Student: A methionine catches my eye at this site, the middle one of three in a short stretch of the target, a copper-binding protein from Pseudomonadota. The binder is a 90-residue minibinder.

The target sequence: MKLFTHLLVASAFAAGSLLPISSFAQAATEHDHSHASAASAASLTEGEVKKVDQESSKVTLKHGEIKHLDMPGMTMVFTARDKDLLATVKPGDKIKFMAVSEGGKLIVTDIQPIR

The starting binder: SLLLRIGSEIVTELIKRKDFDLARETMVTTIRALMRQSLRRARYAVKQFLRLLFGYLAKQPPPPPKAQEAAEALLKASEEIRAAERAAHN

Predicted starting complex, target first:
């Protein structure tokens, strides 16, 4: 409880998160994308929209298991890759969606309504 | 490993106290220390910490913002471990 002083800086990954241009342009996404794309292309996840925040492009989804991310069913906040994905969703909507993890962020890349 | 067991006990207590900033820092620090020893142990640590945090988040809709941030830090650490494993594939 008294030993938490300066390890905080290293644990924040500040240097790593401050490399958005290099990280986005580098092969790290390509490597994981190559391996995951065949398996994840067939899997959409069902979820219920709990909250939409257009200003930050964020949506809170109560979703089922997301196998390609090893996530159990839970409620989490996702960032929409394109704000237009959120233009037609409202709280209470049931959807199918595709999500990926990039740099630790949960990103929704596609949304399809159910019903 | 002893480092993971101690880290997990600290993180469990911090999650109970809802100190997600310190829980995040503890988890990341533990993972980084384990990465210097063994990438396999570090990957196992990420799984264990995600299990702890996802268990909490599944019971807490909507998720507390700082708890979500801690989960995102773990997911980022997972990506870094996978990248390090590829680089060390010699």
């Amino acid at each position: 409880m008294k030993l938490f002083t300066h390890l905080l800086v290293a644990s924040a990954f500040a240097a790593g998160s401050l490399l958005p241009i290099s990280s986005f342009a580098q092969a790290a996404t390509e490597h994981d994308h190559s391996h995951a794309s065949a398996a994840s292309a067939a899997s959409l996840t069902e979820g219920e929209v709990k909250k939409v925040d257009q200003e930050s492009s964020k949506v809170t989804l109560k979703h089922g298991e997301i196998k390609h991310l090893d996530m159990p069913g839970m409620t989490m906040v996702f960032t929409a890759r394109d704000k237009d994905l959120l233009a037609t969703v409202k709280p209470g909507d049931k959807i199918k969606f595709m999500a990926v993890s990039e740099g630790g962020k949960l990103i929704v890349t596609d949304i399809q309504p159910i019903r | 490993s002893l480092l993971l067991r101690i880290g997990s006990e600290i993180v469990t207590e911090l999650i109970k106290r809802k100190d997600f900033d310190l829980a995040r820092e503890t988890m990341v620090t533990t993972i980084r220390a384990l990465m210097r020893q063994s990438l396999r142990r570090a990957r196992y640590a990420v799984k264990q910490f995600l299990r702890l945090l996802f268990g909490y988040l599944a019971k807490q809709p909507p998720p507390p913002p700082k708890a979500q941030e801690a989960a995102e830090a773990l997911l980022k650490a997972s990506e870094e471990i996978r990248a390090a494993e590829r680089a060390a594939h010699n």

How does the binder meet that methionine, M74?

Tutor: Binder F54, on helix 3, rests against it and against target M71 and P72. Nearby, binder L57 touches target M76, and the following loop lies on target T75. Helix 4 reaches target V77 and the turn running from S101 to L106. All structures and binding effects here are computed estimates that no experiment has tested.

Student: What does L75G do to the binder?

Tutor: It ranks far worse than the start, which remains the parent. On helix 4, L75 packs against target G104 and L106; with glycine, no reliable bound arrangement emerges. Removing the side chain probably leaves a hollow at the interface, and glycine may also loosen the helix.

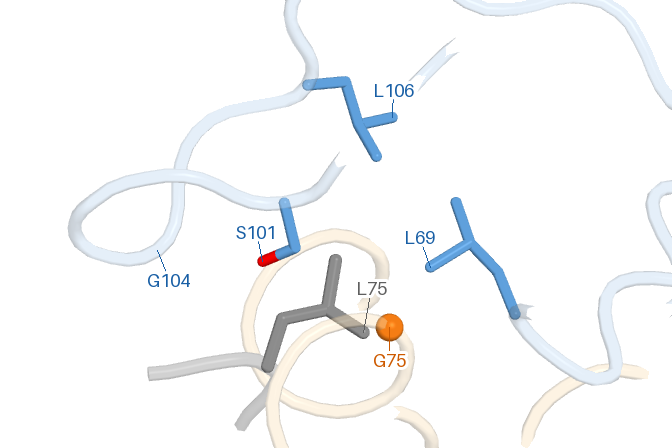
L75G near target L69, S101, G104 and L106, with the old side chain gray, the new one orange and target residues blue. In every panel, a dashed line is a polar contact in that particular model; the text follows the consensus of the predictions, so the two can differ.

Student: And K76Q, next door?

Tutor: That variant ranks worse and is dropped. Lysine and glutamine both lie against target G103, while the binder shifts and its K47 comes to touch target D70. The positive charge is gone, but the contacts offer no clear explanation.

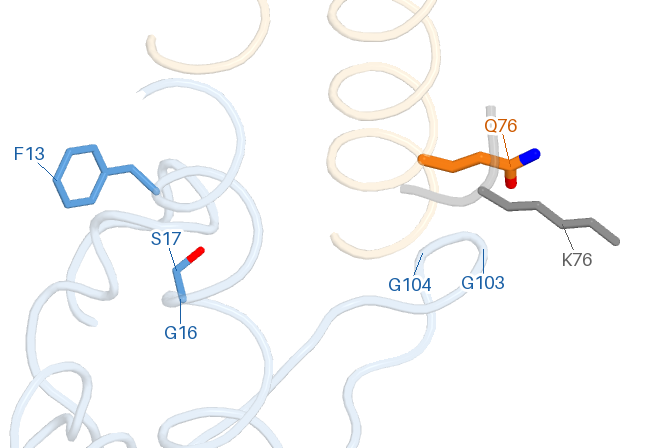
K76Q with target G103 and G104 among the residues shown.

Student: How about G55A, on helix 3?

Tutor: It ranks far better and becomes the parent. Neither residue keeps a contact with the target, although the binder repositions. Alanine favors a helix much more than glycine does, so it may steady the segment carrying binder F54 and L57.

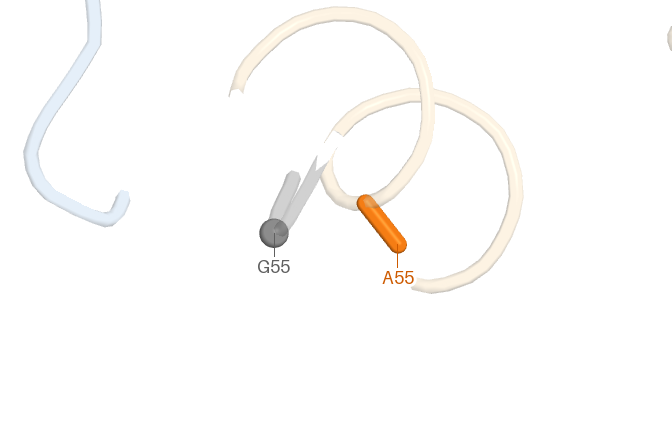
G55A, with no target residue close enough to draw.

Student: What happens with E13F/L57Q?

Tutor: The pair ranks far worse, so neither is kept. On helix 1, phenylalanine gives up the salt bridge from E13 to target K2. On helix 3, glutamine trades leucine's packing on target M76 for contact with target T75, including a backbone hydrogen bond. Binder F54 also slips off target M71. Lost nonpolar packing is a plausible cause, but the two mutations cannot be separated.

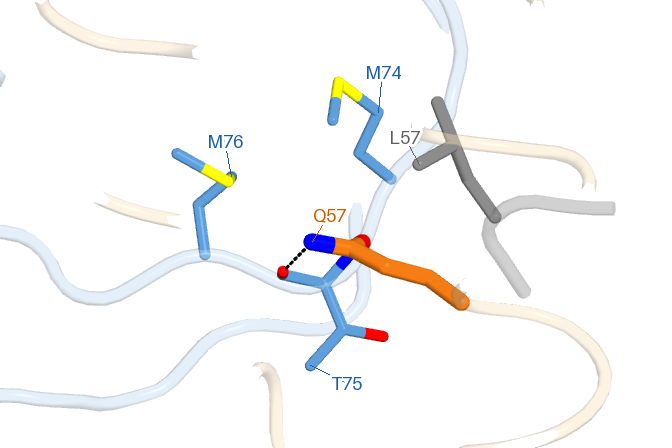
L57Q beside target M74, T75 and M76.

Student: What about T12S/R41L?

Tutor: The ranking holds about level, and the parent stays. These positions, on helices 1 and 3, make no lasting contact with the target before or after.

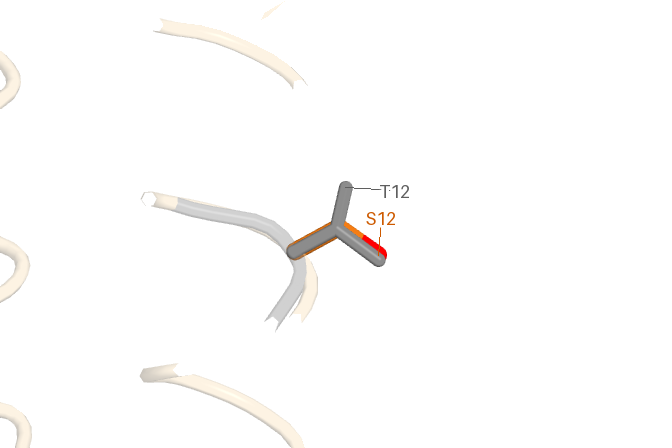
T12S, with no target residue in drawing range.

Student: Suppose helix 3 takes L50K.

Tutor: Then it ranks better, and the lysine is carried forward. Leucine has no stable partner on the target, whereas lysine forms a salt bridge with target D70 and a hydrogen bond to the backbone of L69. As the binder moves, its K47 also pairs with D70, and its F54 packs there. A long, positive side chain seems well matched to this acidic spot on the loop.

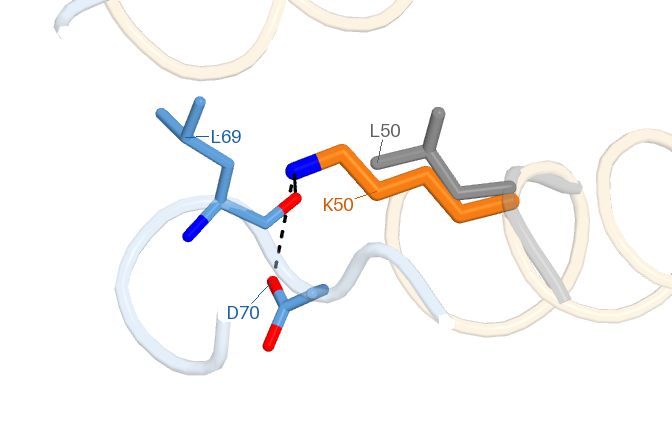
L50K with target L69 and D70.

Student: Does E9T change anything?

Tutor: It ranks much like the parent and is left behind. Neither glutamate nor threonine at this helix 1 position engages the target consistently.

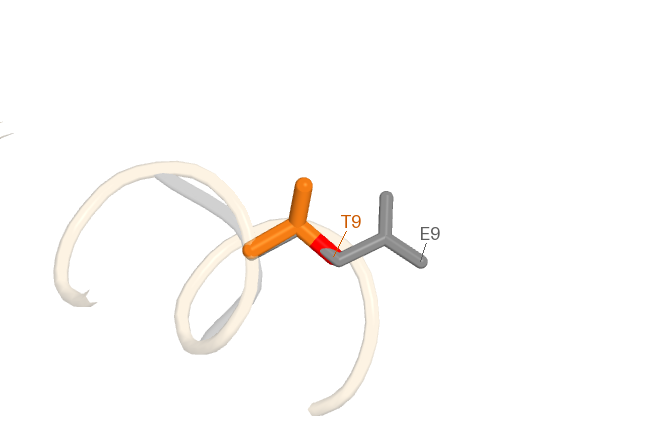
E9T, with no target residue near enough to show.

Student: And a proline in helix 2, R36P?

Tutor: The ranking hardly moves, and the parent is unchanged. Proline often disrupts helices, but appears tolerated here, where neither it nor arginine holds on to the target.

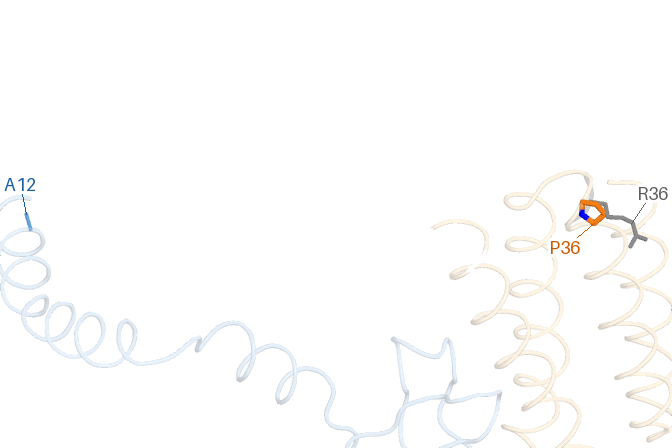
R36P near target A12.

Student: What if position 50 changes again, with K50Y?

Tutor: That ranks far worse, so lysine stays. Tyrosine settles on target P72 and M74, abandoning D70 and the L69 backbone. Binder K47 loses its salt bridge too, and F54 leaves target D70 and M71. Binder R82 pairs with D70 instead, and binder A71 meets target M76, evidently without compensating. The neutral ring may be drawing helix 3 out of place.

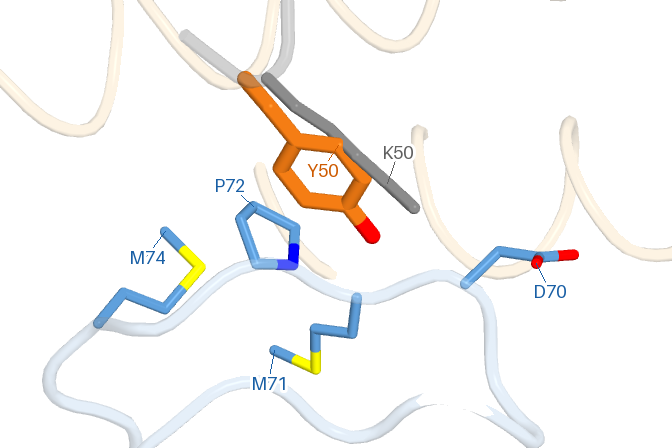
K50Y among target D70, M71, P72 and M74.

Student: How does E79I fare on helix 4?

Tutor: It ranks worse and is not adopted. Glutamate hydrogen-bonds to target S101 and to the backbone of E102, G103 and G104; isoleucine merely touches S101. A carboxylate can accept hydrogen bonds from a turn's backbone, which a hydrocarbon cannot, and that probably explains the drop. Helix 3 also loses some of its hold on target D70.

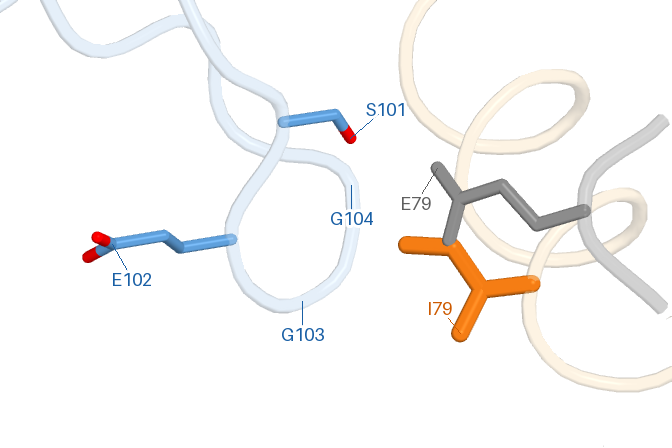
E79I at the target turn from S101 to G104.

Student: What comes of F54D?

Tutor: A variant that ranks far worse, so phenylalanine remains. Its ring spans target D70, M71, P72 and M74, while aspartate reaches only M74. Binder K50 also loses its salt bridge to D70, though it gains a backbone hydrogen bond there. A small charged group likely makes a poor cover for methionine and proline, and may be repelled by D70.

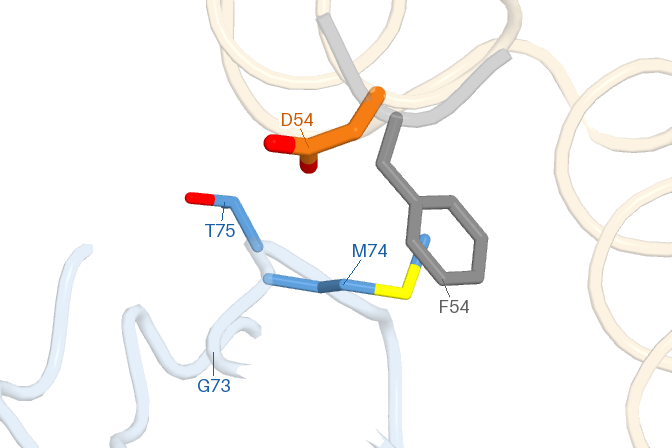
F54D with target G73, M74 and T75.

Student: And S78A, back on helix 4?

Tutor: There is no real change in rank, and serine stays. Neither side chain has a regular target partner. Binder P63 gains contact with target M76 and binder F54 loses target D70, with little net effect.

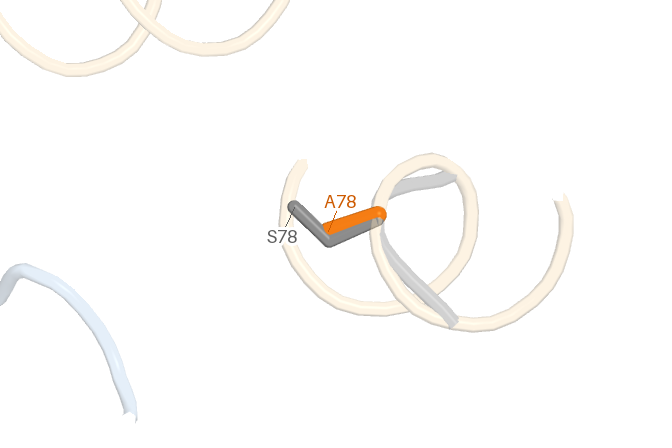
S78A, with no target residue close enough to appear.

Student: What about the combination E25S/K76Q?

Tutor: It ranks alongside the parent and is not kept. Serine on helix 2 drops the contact E25 makes with target T5, and glutamine again touches target G103. Since K76Q alone ranks worse on the starting binder, either E25S offsets it or its cost depends on the surrounding design.

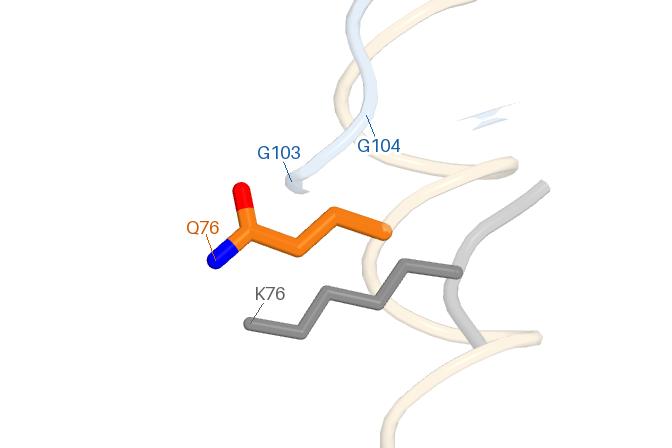
K76Q beside target G103 and G104.

Student: And E25L by itself?

Tutor: Again the rank is about the same, with no new parent. Leucine also lets go of target T5, suggesting that this contact matters little. Binder E79 loses its hydrogen bond to target E102, while binder P63 picks up target M76.

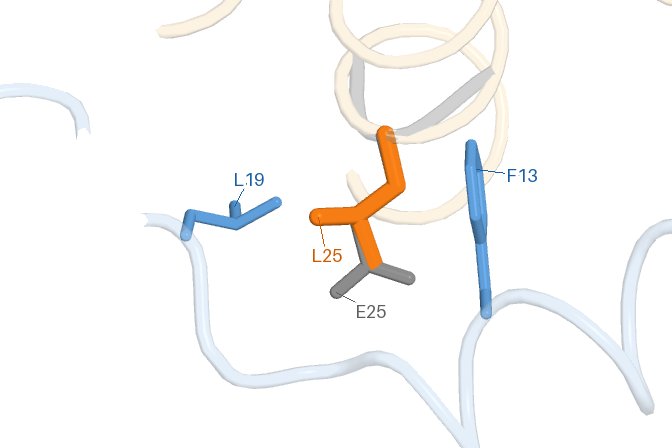
E25L near target F13 and L19.

Student: What does P62E/L75H do?

Tutor: Together they rank better, and both enter the parent. In the binder's loop, P62 only grazes target T75, whereas glutamate forms a salt bridge with target K51. Histidine keeps leucine's contacts with target G104 and L106 and adds L69, M71 and S101. Its ring may suit this partly polar pocket, but neither mutation is tested alone, so the credit belongs to the pair.

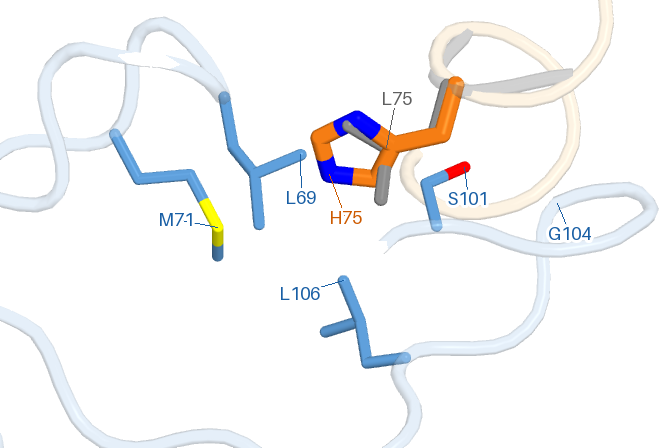
L75H with target L69, M71, S101, G104 and L106.

Student: How about A58F, on helix 3?

Tutor: It ranks worse, so alanine is retained. Alanine brushes target P72, G73 and M74, and the much larger ring still only skims G73 and M74. The binder shifts, and its F54 loses target D70. The extra bulk may nudge the helix aside without adding useful packing.

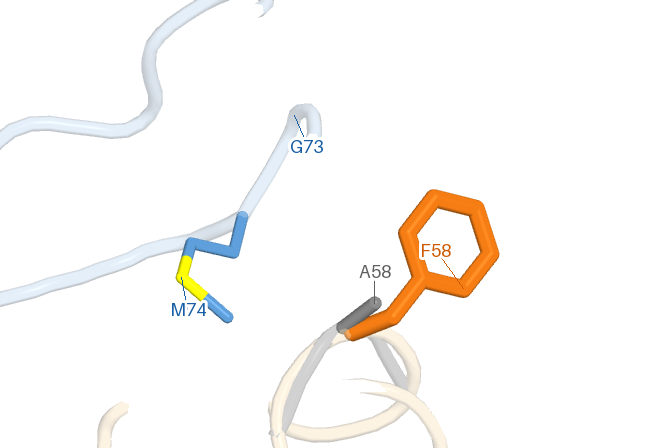
A58F next to target G73 and M74.

Student: Does reversing a charge with R43D matter?

Tutor: The ranking is essentially unchanged, and arginine stays. Unlike binder K47 and K50 farther along helix 3, this position has no persistent target contact with either charge.

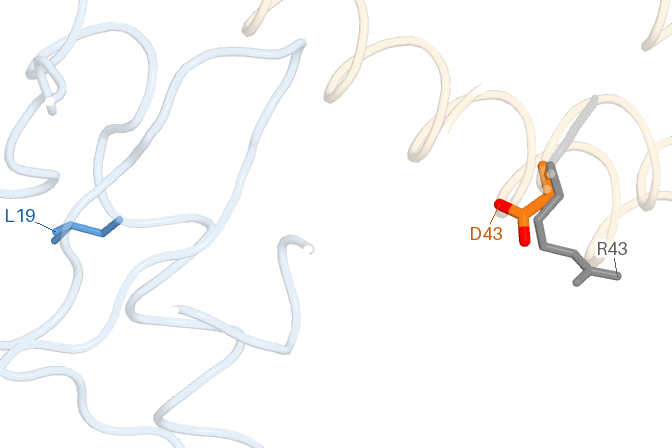
R43D near target L19.

Student: And P63V, in the loop?

Tutor: It comes out about even and is not taken up. Valine packs on target T75 and M76 as proline does. Binder L57 loses M76, and binder E62 loses its salt bridge to target K51, so neither contact seems indispensable in this variant.

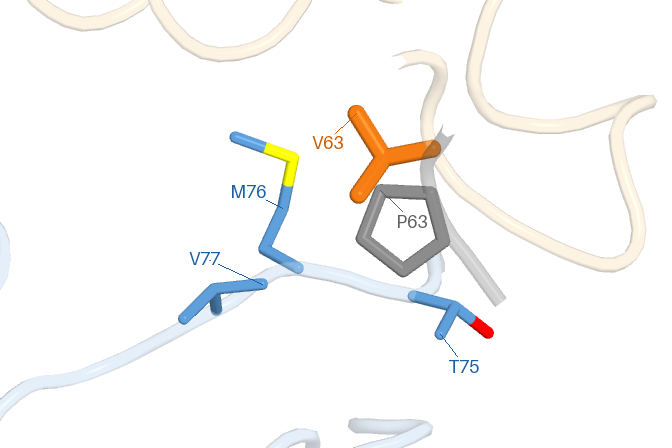
P63V with target T75, M76 and V77.

Student: Which design comes out best overall?

Tutor: The one carrying L50K/G55A/P62E/L75H. It ranks far better than the start, and its interface is predicted with confidence.

Its sequence: SLLLRIGSEIVTELIKRKDFDLARETMVTTIRALMRQSLRRARYAVKQFKRLLFAYLAKQPEPPPKAQEAAEALHKASEEIRAAERAAHN

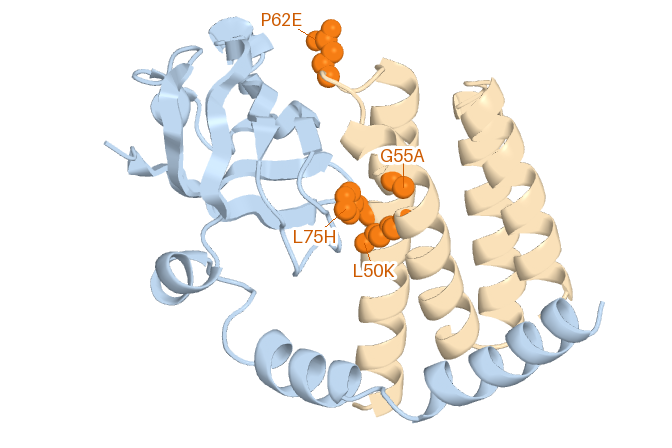
The final complex, with the target pale blue, the binder pale orange and side chains that differ from the start as orange spheres.

Student: So what does this target want from a binder?

Tutor: Along helix 3, the predictions favor a large nonpolar side chain, F54, over target M71, P72 and M74, with positive K47 and K50 facing target D70. They prefer alanine to glycine at binder position 55, probably for helix stability, and alanine to phenylalanine at 58. Binder L57 covers target M74 and M76, and proline or valine serves at binder position 63.

On helix 4, they favor a substantial side chain at position 75 against target G104 and L106, with histidine doing best when accompanied by binder E62. Position 79 suits a hydrogen-bond acceptor such as glutamate, facing the target turn from S101 to G104. Binder Q68 bonds to the backbone of target V77, and binder E72 pairs with target K105, though neither is varied.

The binder mutations to avoid, by these predictions, are L75G, F54D, K50Y, E79I, A58F and the pair E13F/L57Q, with K76Q a less certain risk. Apart from position 55, changes at positions without steady target contact matter little unless, as with L50K, the new side chain reaches a partner.